Mutating a nanobody against CoA-disulfide reductase

The target was CoA-disulfide reductase from Eubacterium, possibly a single domain of it: MRDNNGVEWISVNELKQIVNNGKINDYEVIDLREREEYKRRHIREAKNIPFDEFMKINDYSRVLTGRKTVIVYCVRGGSSIYAAYRLRDKGYSVKSLIGGMTEYDKYS

The starting nanobody, numbered sequentially and not by an antibody scheme, was: QVQLQESGGGLVQAGGSLRLSCAASGSLSIILFMGWYRQAPGKQREFVAISLIDGAHYAGSVKGRFTISRDNAKNTVYLQMNSLEPEDTAVYYCNVLTLSGEYWGQGTQVTVSA

The two are predicted to dock like this:
Amino acid sequence: MRDNNGVEWISVNELKQIVNNGKINDYEVIDLREREEYKRRHIREAKNIPFDEFMKINDYSRVLTGRKTVIVYCVRGGSSIYAAYRLRDKGYSVKSLIGGMTEYDKYS
Amino acid sequence: QVQLQESGGGLVQAGGSLRLSCAASGSLSIILFMGWYRQAPGKQREFVAISLIDGAHYAGSVKGRFTISRDNAKNTVYLQMNSLEPEDTAVYYCNVLTLSGEYWGQGTQVTVSA
């Protein structure tokens, strides 16, 4: 799905299919939650960049290769929408997870 | 065509308070976020606070002193600034993202004197 601002959305169902099919390494996955939430449980292959730290980044090439579509997520999908727009502004291909980790955890 | 109307800036003594407002009007689509940035002379524009669907987020330098709030019926975002310090002196910019585009205010000056 794509909104009028060019940010794409990914559903929990779609992301779980990518993970279950062993294709998650085709993406760069960013978990915007706090470190303790990330350590307790996170989506496979996600790296943690807490939202407050994300907001301080001026050059995303320090944390992203730029070769893969980025998937960003947070607790409920709000912070990841903001992060997705900032990444899109810099020319990255990015998808924001609808419903965040909260929705992801509802389906095993 | 979205217009942002900022207000509430001015001169205040250290320790004082100000409340900034930014009202969005015009051909509004769904608002995704509203927030505040600031720029002091000779510095890069920096994040201050943002109101998202999942809550408010603050720069570390203002956490505990500033409170962002939002009146969705009026499409207005507020920044309550308490315990102001001279280091808070800057032009404050409203930032609004809608489904149709991103918009920035013209800025309002906040000056905190010792």

Every structure and binding effect described here was computed, and none was measured.

The first variant, F33W/I50L, was predicted to strengthen binding and became the baseline. In the nanobody's CDR1, F33 had rested against target Y82, and the larger tryptophan also reached I81 and Y85. In CDR2, L50 kept isoleucine's contact with target Y82 and added F51. Fuller coverage of these hydrophobic helix residues probably helped, though the credit could not be divided.

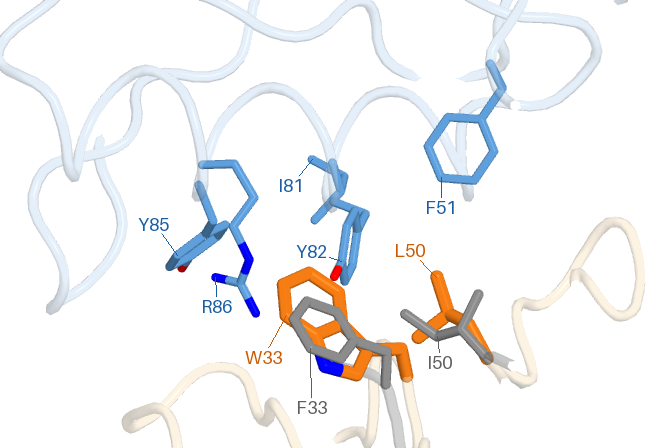
F33W/I50L near target F51, I81, Y82 and Y85, with old side chains gray, new ones orange and target residues blue. Only one of the repeated predictions is pictured each time, with dashes for its possible hydrogen bonds; the text counts only contacts that most of the models share.

W33F/L50I/D54G/H57F gave a large predicted loss. It undid both mutations and altered CDR2 at D54, which had grazed target R76 and S79, and H57, which had leaned on target F51. No reliable complex emerged, so poorer hydrophobic coverage was only one possible cause.

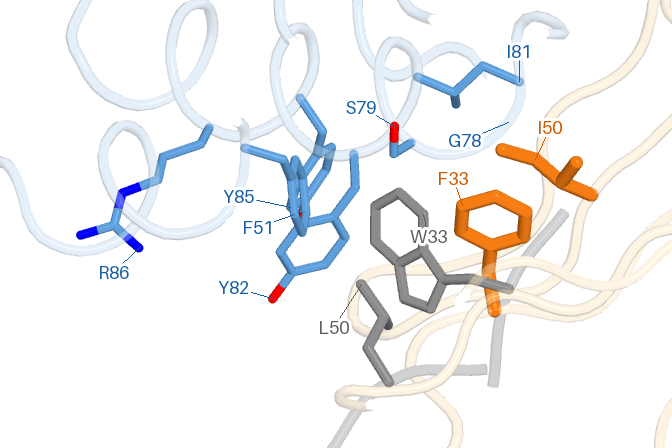
W33F/L50I near target F51, I81, Y82 and Y85.

L50R/L97E was predicted to be very damaging, and the nanobody could not be placed with confidence. L50 had sat against target F51 and Y82, and CDR3's L97 against target Y85. Charged groups are costly to remove from water, which may have made them poor substitutes on these aromatic surfaces.

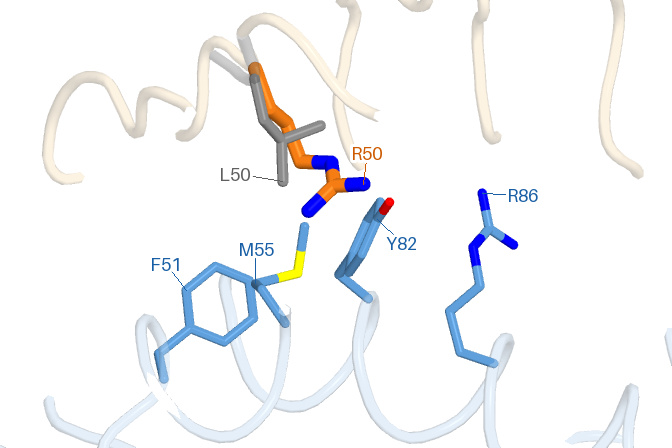
L50R, overlaid on the baseline pose, near target F51 and Y82.

With W33F/D54G, the modelled interface deteriorated sharply, leaving no dependable pose. The smaller ring may have lost tryptophan's reach to target I81 and Y85, while glycine may have loosened CDR2.

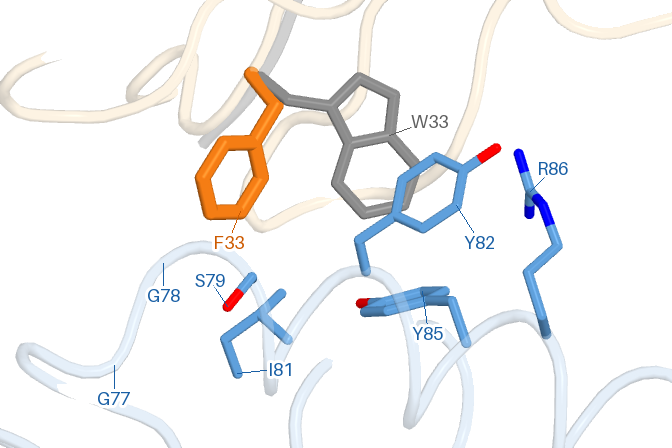
W33F, overlaid on the baseline pose, near target I81, Y82 and Y85.

D54T/T98S was also expected to hurt badly, with the binding geometry unresolved. D54 had only brushed target R76 and S79, as CDR3's T98 had brushed target N5, so the contacts did not explain it. Repeated losses involving D54 hinted at a role in loop shape, without isolating one.

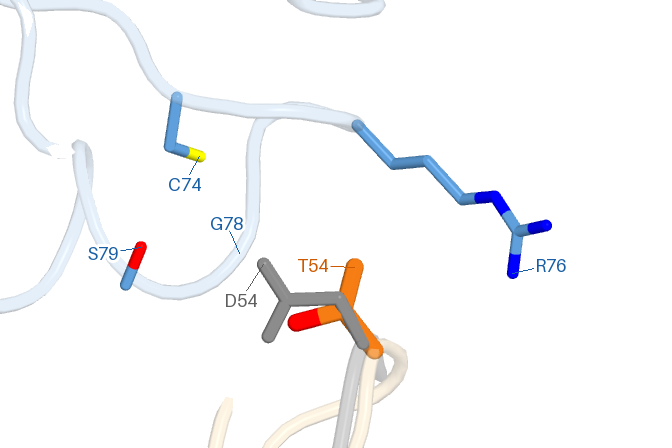
D54T, overlaid on the baseline pose, near target R76 and S79.

L97M brought a predicted gain and was carried forward. Both leucine and methionine lay against target Y85, so no new partner accounted for it. Methionine is flexible and unbranched, and its sulfur interacts well with aromatic rings, so it may have fitted the tyrosine more closely.

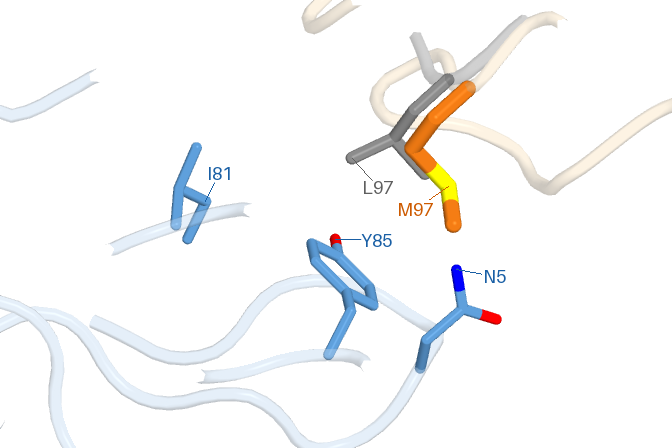
L97M near target I81 and Y85.

H57T/T98P/L99F/G101N was predicted to weaken binding. T57 still met target F51, and position 98 still had no stable partner. In CDR3, F99 traded faint contacts with target D3 and W9 for one with Y85, while N101 lost glycine's brush with target N5. The nanobody's D54 also lost a hydrogen bond to the target's S79 backbone, but no single cause stood out.

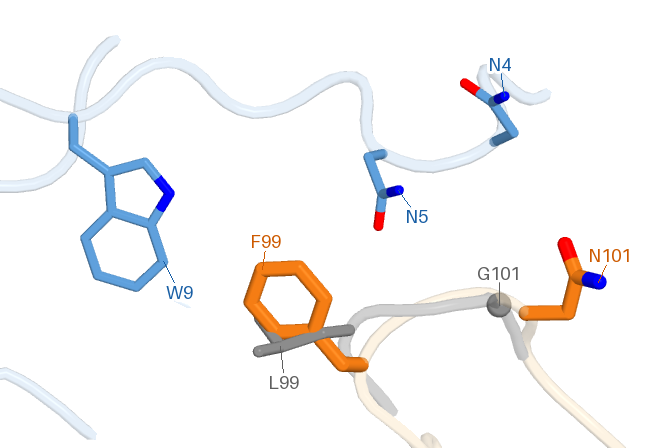
L99F/G101N near target N4, N5 and W9.

For L50A/L52E/I53G/S100Q, the predicted loss was severe, and no trustworthy pose remained. In CDR2, L50 and L52 had together covered target F51, G78, S79 and Y82, whereas I53 and CDR3's S100 were peripheral. Shrinking two hydrophobic side chains and charging another plausibly dismantled that packing.

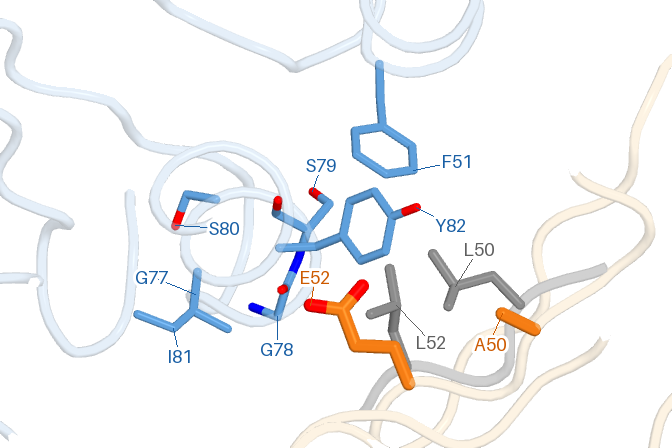
L52E/L50A, overlaid on the baseline pose, near target F51, G78, S79 and Y82.

L50F/L52R/T98I/S100K was expected to weaken binding greatly and likewise gave no convincing complex. T98 and S100 had contributed little contact, so suspicion fell on the leucine replacements, where a rigid ring and a long charged chain may have crowded the surface around target F51.

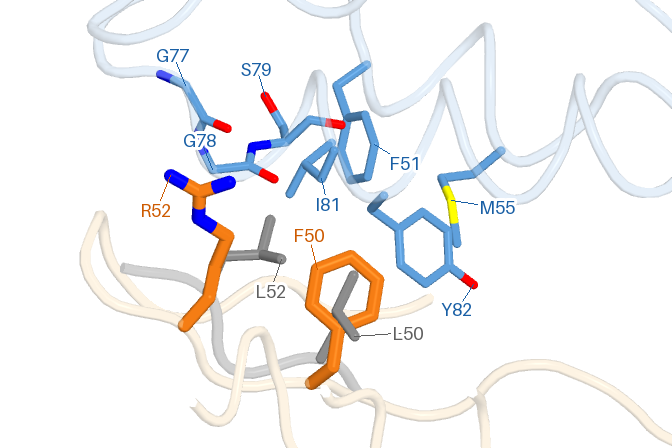
L52R/L50F, overlaid on the baseline pose, near target F51, G78, S79 and Y82.

L32V/I53Y/H57R/S100D improved the modelled interface and became the new baseline. I53 had only skimmed target R76 and G78, but Y53 hydrogen-bonded to the R76 backbone and lay across target G77, G78 and I81. Glycines leave backbone exposed, which can suit a flat ring. R57 kept the contact with target F51 and added a hydrogen bond to S79. CDR1's V32 stayed on target Y85, while D100 grazed the target's N-terminus instead of N5.

Neighboring nanobody residues adjusted too. W33 reached target R86, and D54 exchanged its bond to target S79 for packing and a backbone hydrogen bond with R76. L52 lost touch with target F51 and S79. The gain belonged to the mutations as a group.

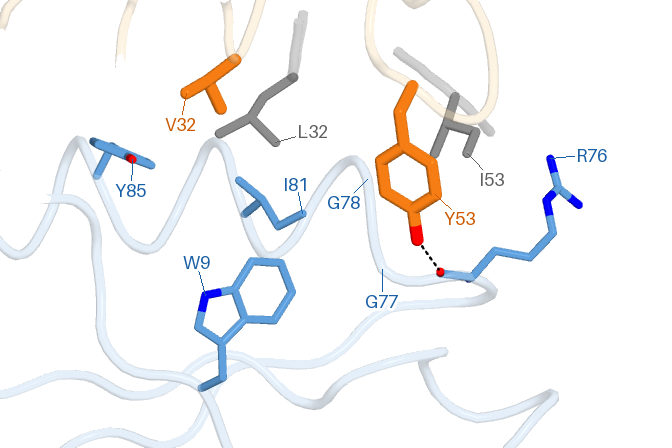
I53Y/L32V near target R76, G77, G78, I81 and Y85.

Y53V/D54Q/R57E/E102L was predicted to be highly damaging, with no credible placement. It replaced three CDR2 residues that had hydrogen-bonded to the target's R76 to S79 stretch, and removed the charge behind CDR3's salt bridge from E102 to target R86. Any of these changes could have mattered.

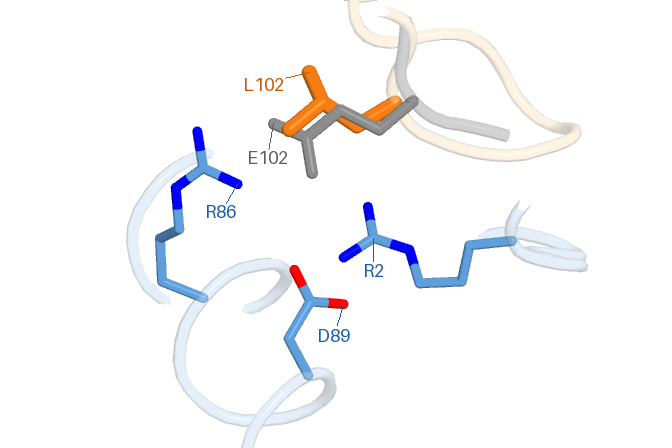
E102L, overlaid on the baseline pose, near target R86 and D89.

N95A produced a large predicted loss on its own. This CDR3 asparagine had made only glancing contact with target R86, and alanine made none that persisted. The nanobody's W33 also came off target Y85, suggesting that N95 supported the arrangement of nearby side chains.

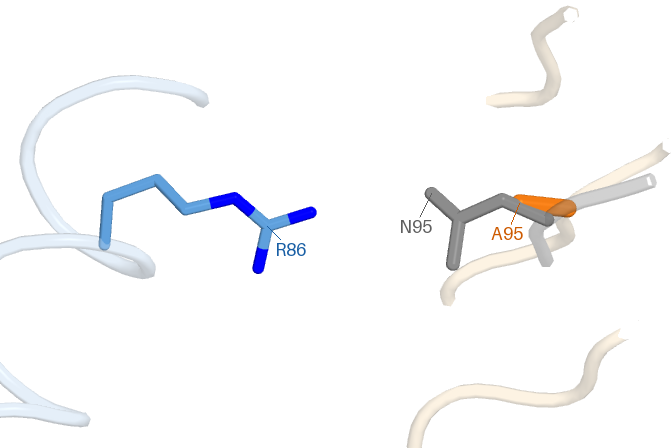
N95A near target R86.

The modelled interface deteriorated greatly with V32T/L50F/T98V/G101E, and the pose became uncertain. T98 and G101 had lacked stable partners. A polar threonine against target Y85, or a bulkier ring against target F51 and Y82, may have disturbed packing, although altered CDR3 shape was also possible.

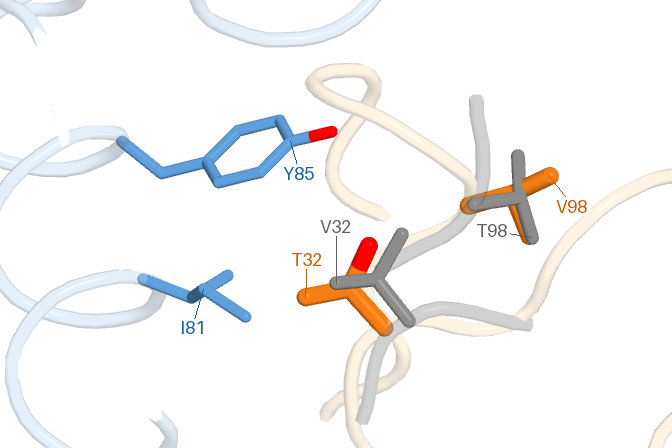
V32T/T98V, overlaid on the baseline pose, near target I81 and Y85.

G101S/E102P was expected to hurt considerably and yielded no reliable complex. G101 had no lasting target contact, but E102 had paired with target R86. Proline cannot form that salt bridge, and both mutations would restrict the loop's backbone.

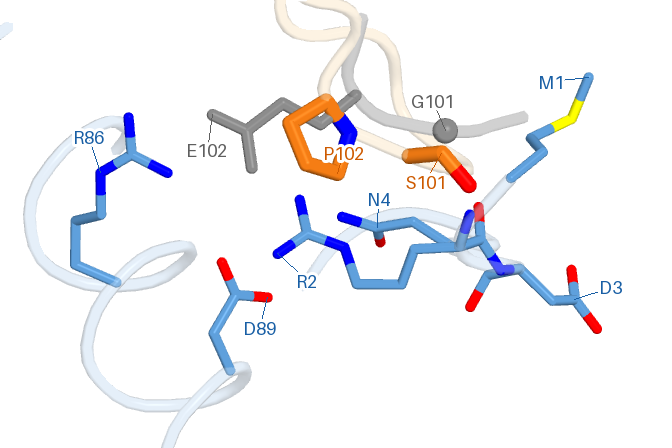
E102P/G101S, overlaid on the baseline pose, near target R86 and D89.

The double reversion R57H/D100S was predicted to weaken binding sharply. Histidine still met target F51 but lacked the hydrogen bond to S79, while S100 merely shifted a faint contact back to target N5. The missing bond seemed the likelier cause, and new packing of the nanobody's D54 on target G78 did not compensate.

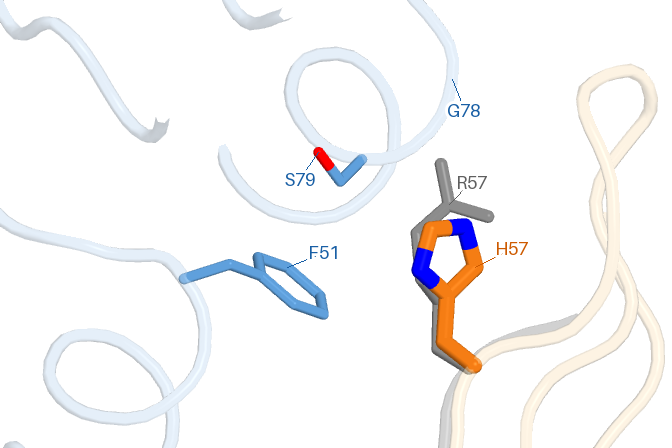
R57H near target F51, G78 and S79.

L52F led to a steep predicted loss. Leucine had touched only target G78, while phenylalanine also reached F51, S79 and Y82, and the nanobody's framework F47 gained contact with F51. However, V32 came off target Y85 and W33 off target R86. The larger ring may have won local contacts by displacing CDR1.

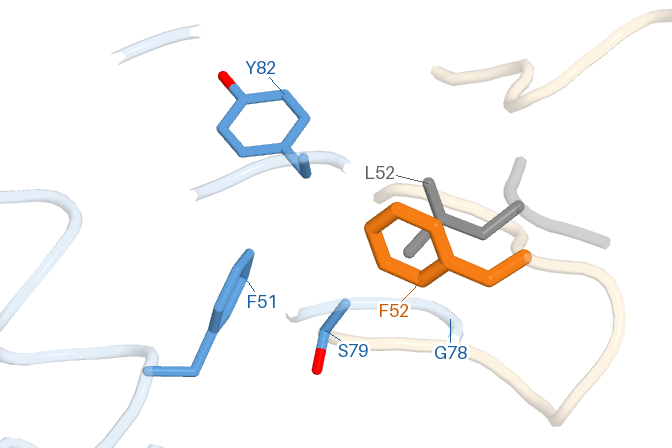
L52F near target F51, G78, S79 and Y82.

E102K was predicted to be severely damaging, leaving the nanobody without a settled position. Glutamate had bridged to target R86 while sitting near the similarly negative target D89. Lysine might have suited D89, but it would repel R86, which appeared to be the more important partner.

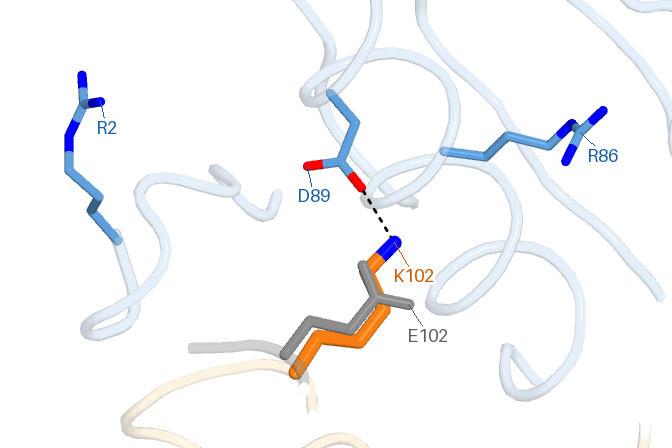
E102K, overlaid on the baseline pose, near target R2, R86 and D89.

R57H alone was expected to hurt greatly. Contact with target F51 survived, but the hydrogen bond to S79 disappeared again. A new bond from Y53 to the target's G77 backbone and packing of D54 on target G78 did not make up for it. This isolated arginine's value in this baseline, probably because its long chain could both pack and reach the serine.

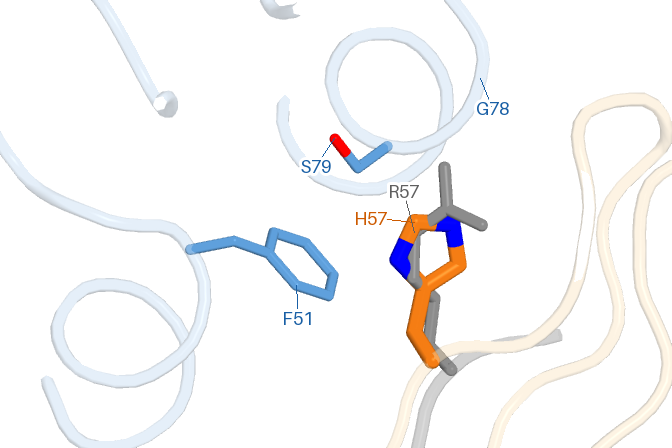
R57H beside target F51, G78 and S79.

With N95Q, the modelled interface deteriorated markedly. Glutamine kept a faint contact with target R86 and added one with Y82, which did not explain the result. Since both shorter and longer replacements fared badly, the site may have needed asparagine's particular size and polarity.

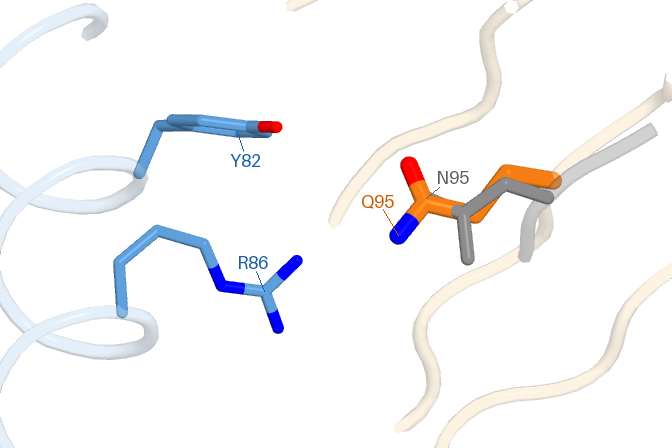
N95Q near target Y82 and R86.

The best design carried L32V/F33W/I50L/I53Y/H57R/L97M/S100D. It was predicted to bind far better than the start, with moderate confidence in its modelled interface: QVQLQESGGGLVQAGGSLRLSCAASGSLSIIVWMGWYRQAPGKQREFVALSLYDGARYAGSVKGRFTISRDNAKNTVYLQMNSLEPEDTAVYYCNVMTLDGEYWGQGTQVTVSA

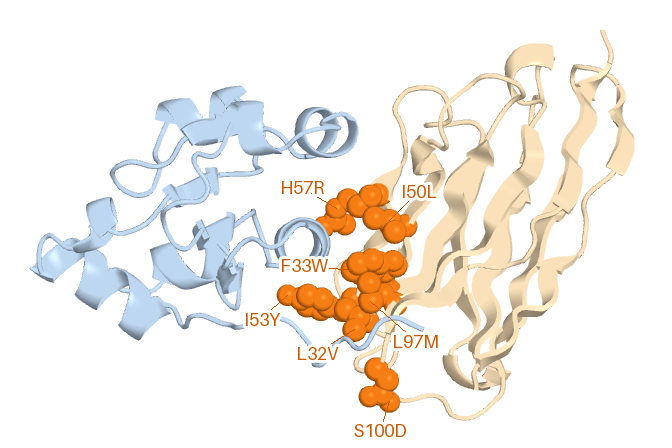
The final complex, with the target pale blue, the nanobody pale orange and side chains that differ from the start as orange spheres.

The predictions favored a binder that covered the target's aromatic helix residues with well-fitted hydrophobic side chains. Nanobody V32, W33 and M97 gathered around target Y85, with W33 also reaching Y82 and R86, while L50 spanned target F51 and Y82. In the unchanged framework, Y37 hydrogen-bonded to target Y82 and F47 rested on target M55.

Along the target's R76 to S79 stretch, the favored binder offered a leucine at 52, an aromatic hydrogen-bonding Y53, backbone contacts from D54 and the long donor R57. It also kept an acidic E102 opposite target R86 and asparagine at 95. Single mutations supported L52, R57, N95, M97 and E102 most directly, while the other preferences rested on combined changes.

The predictions argued against extra bulk at 52, histidine in place of R57, resizing N95 and reversing the charge at 102. Less directly, they disfavored charges at 50, 52 and 97, and replacing D54. Added contacts did not guarantee a predicted gain, and a residue with little target contact was not necessarily free to change.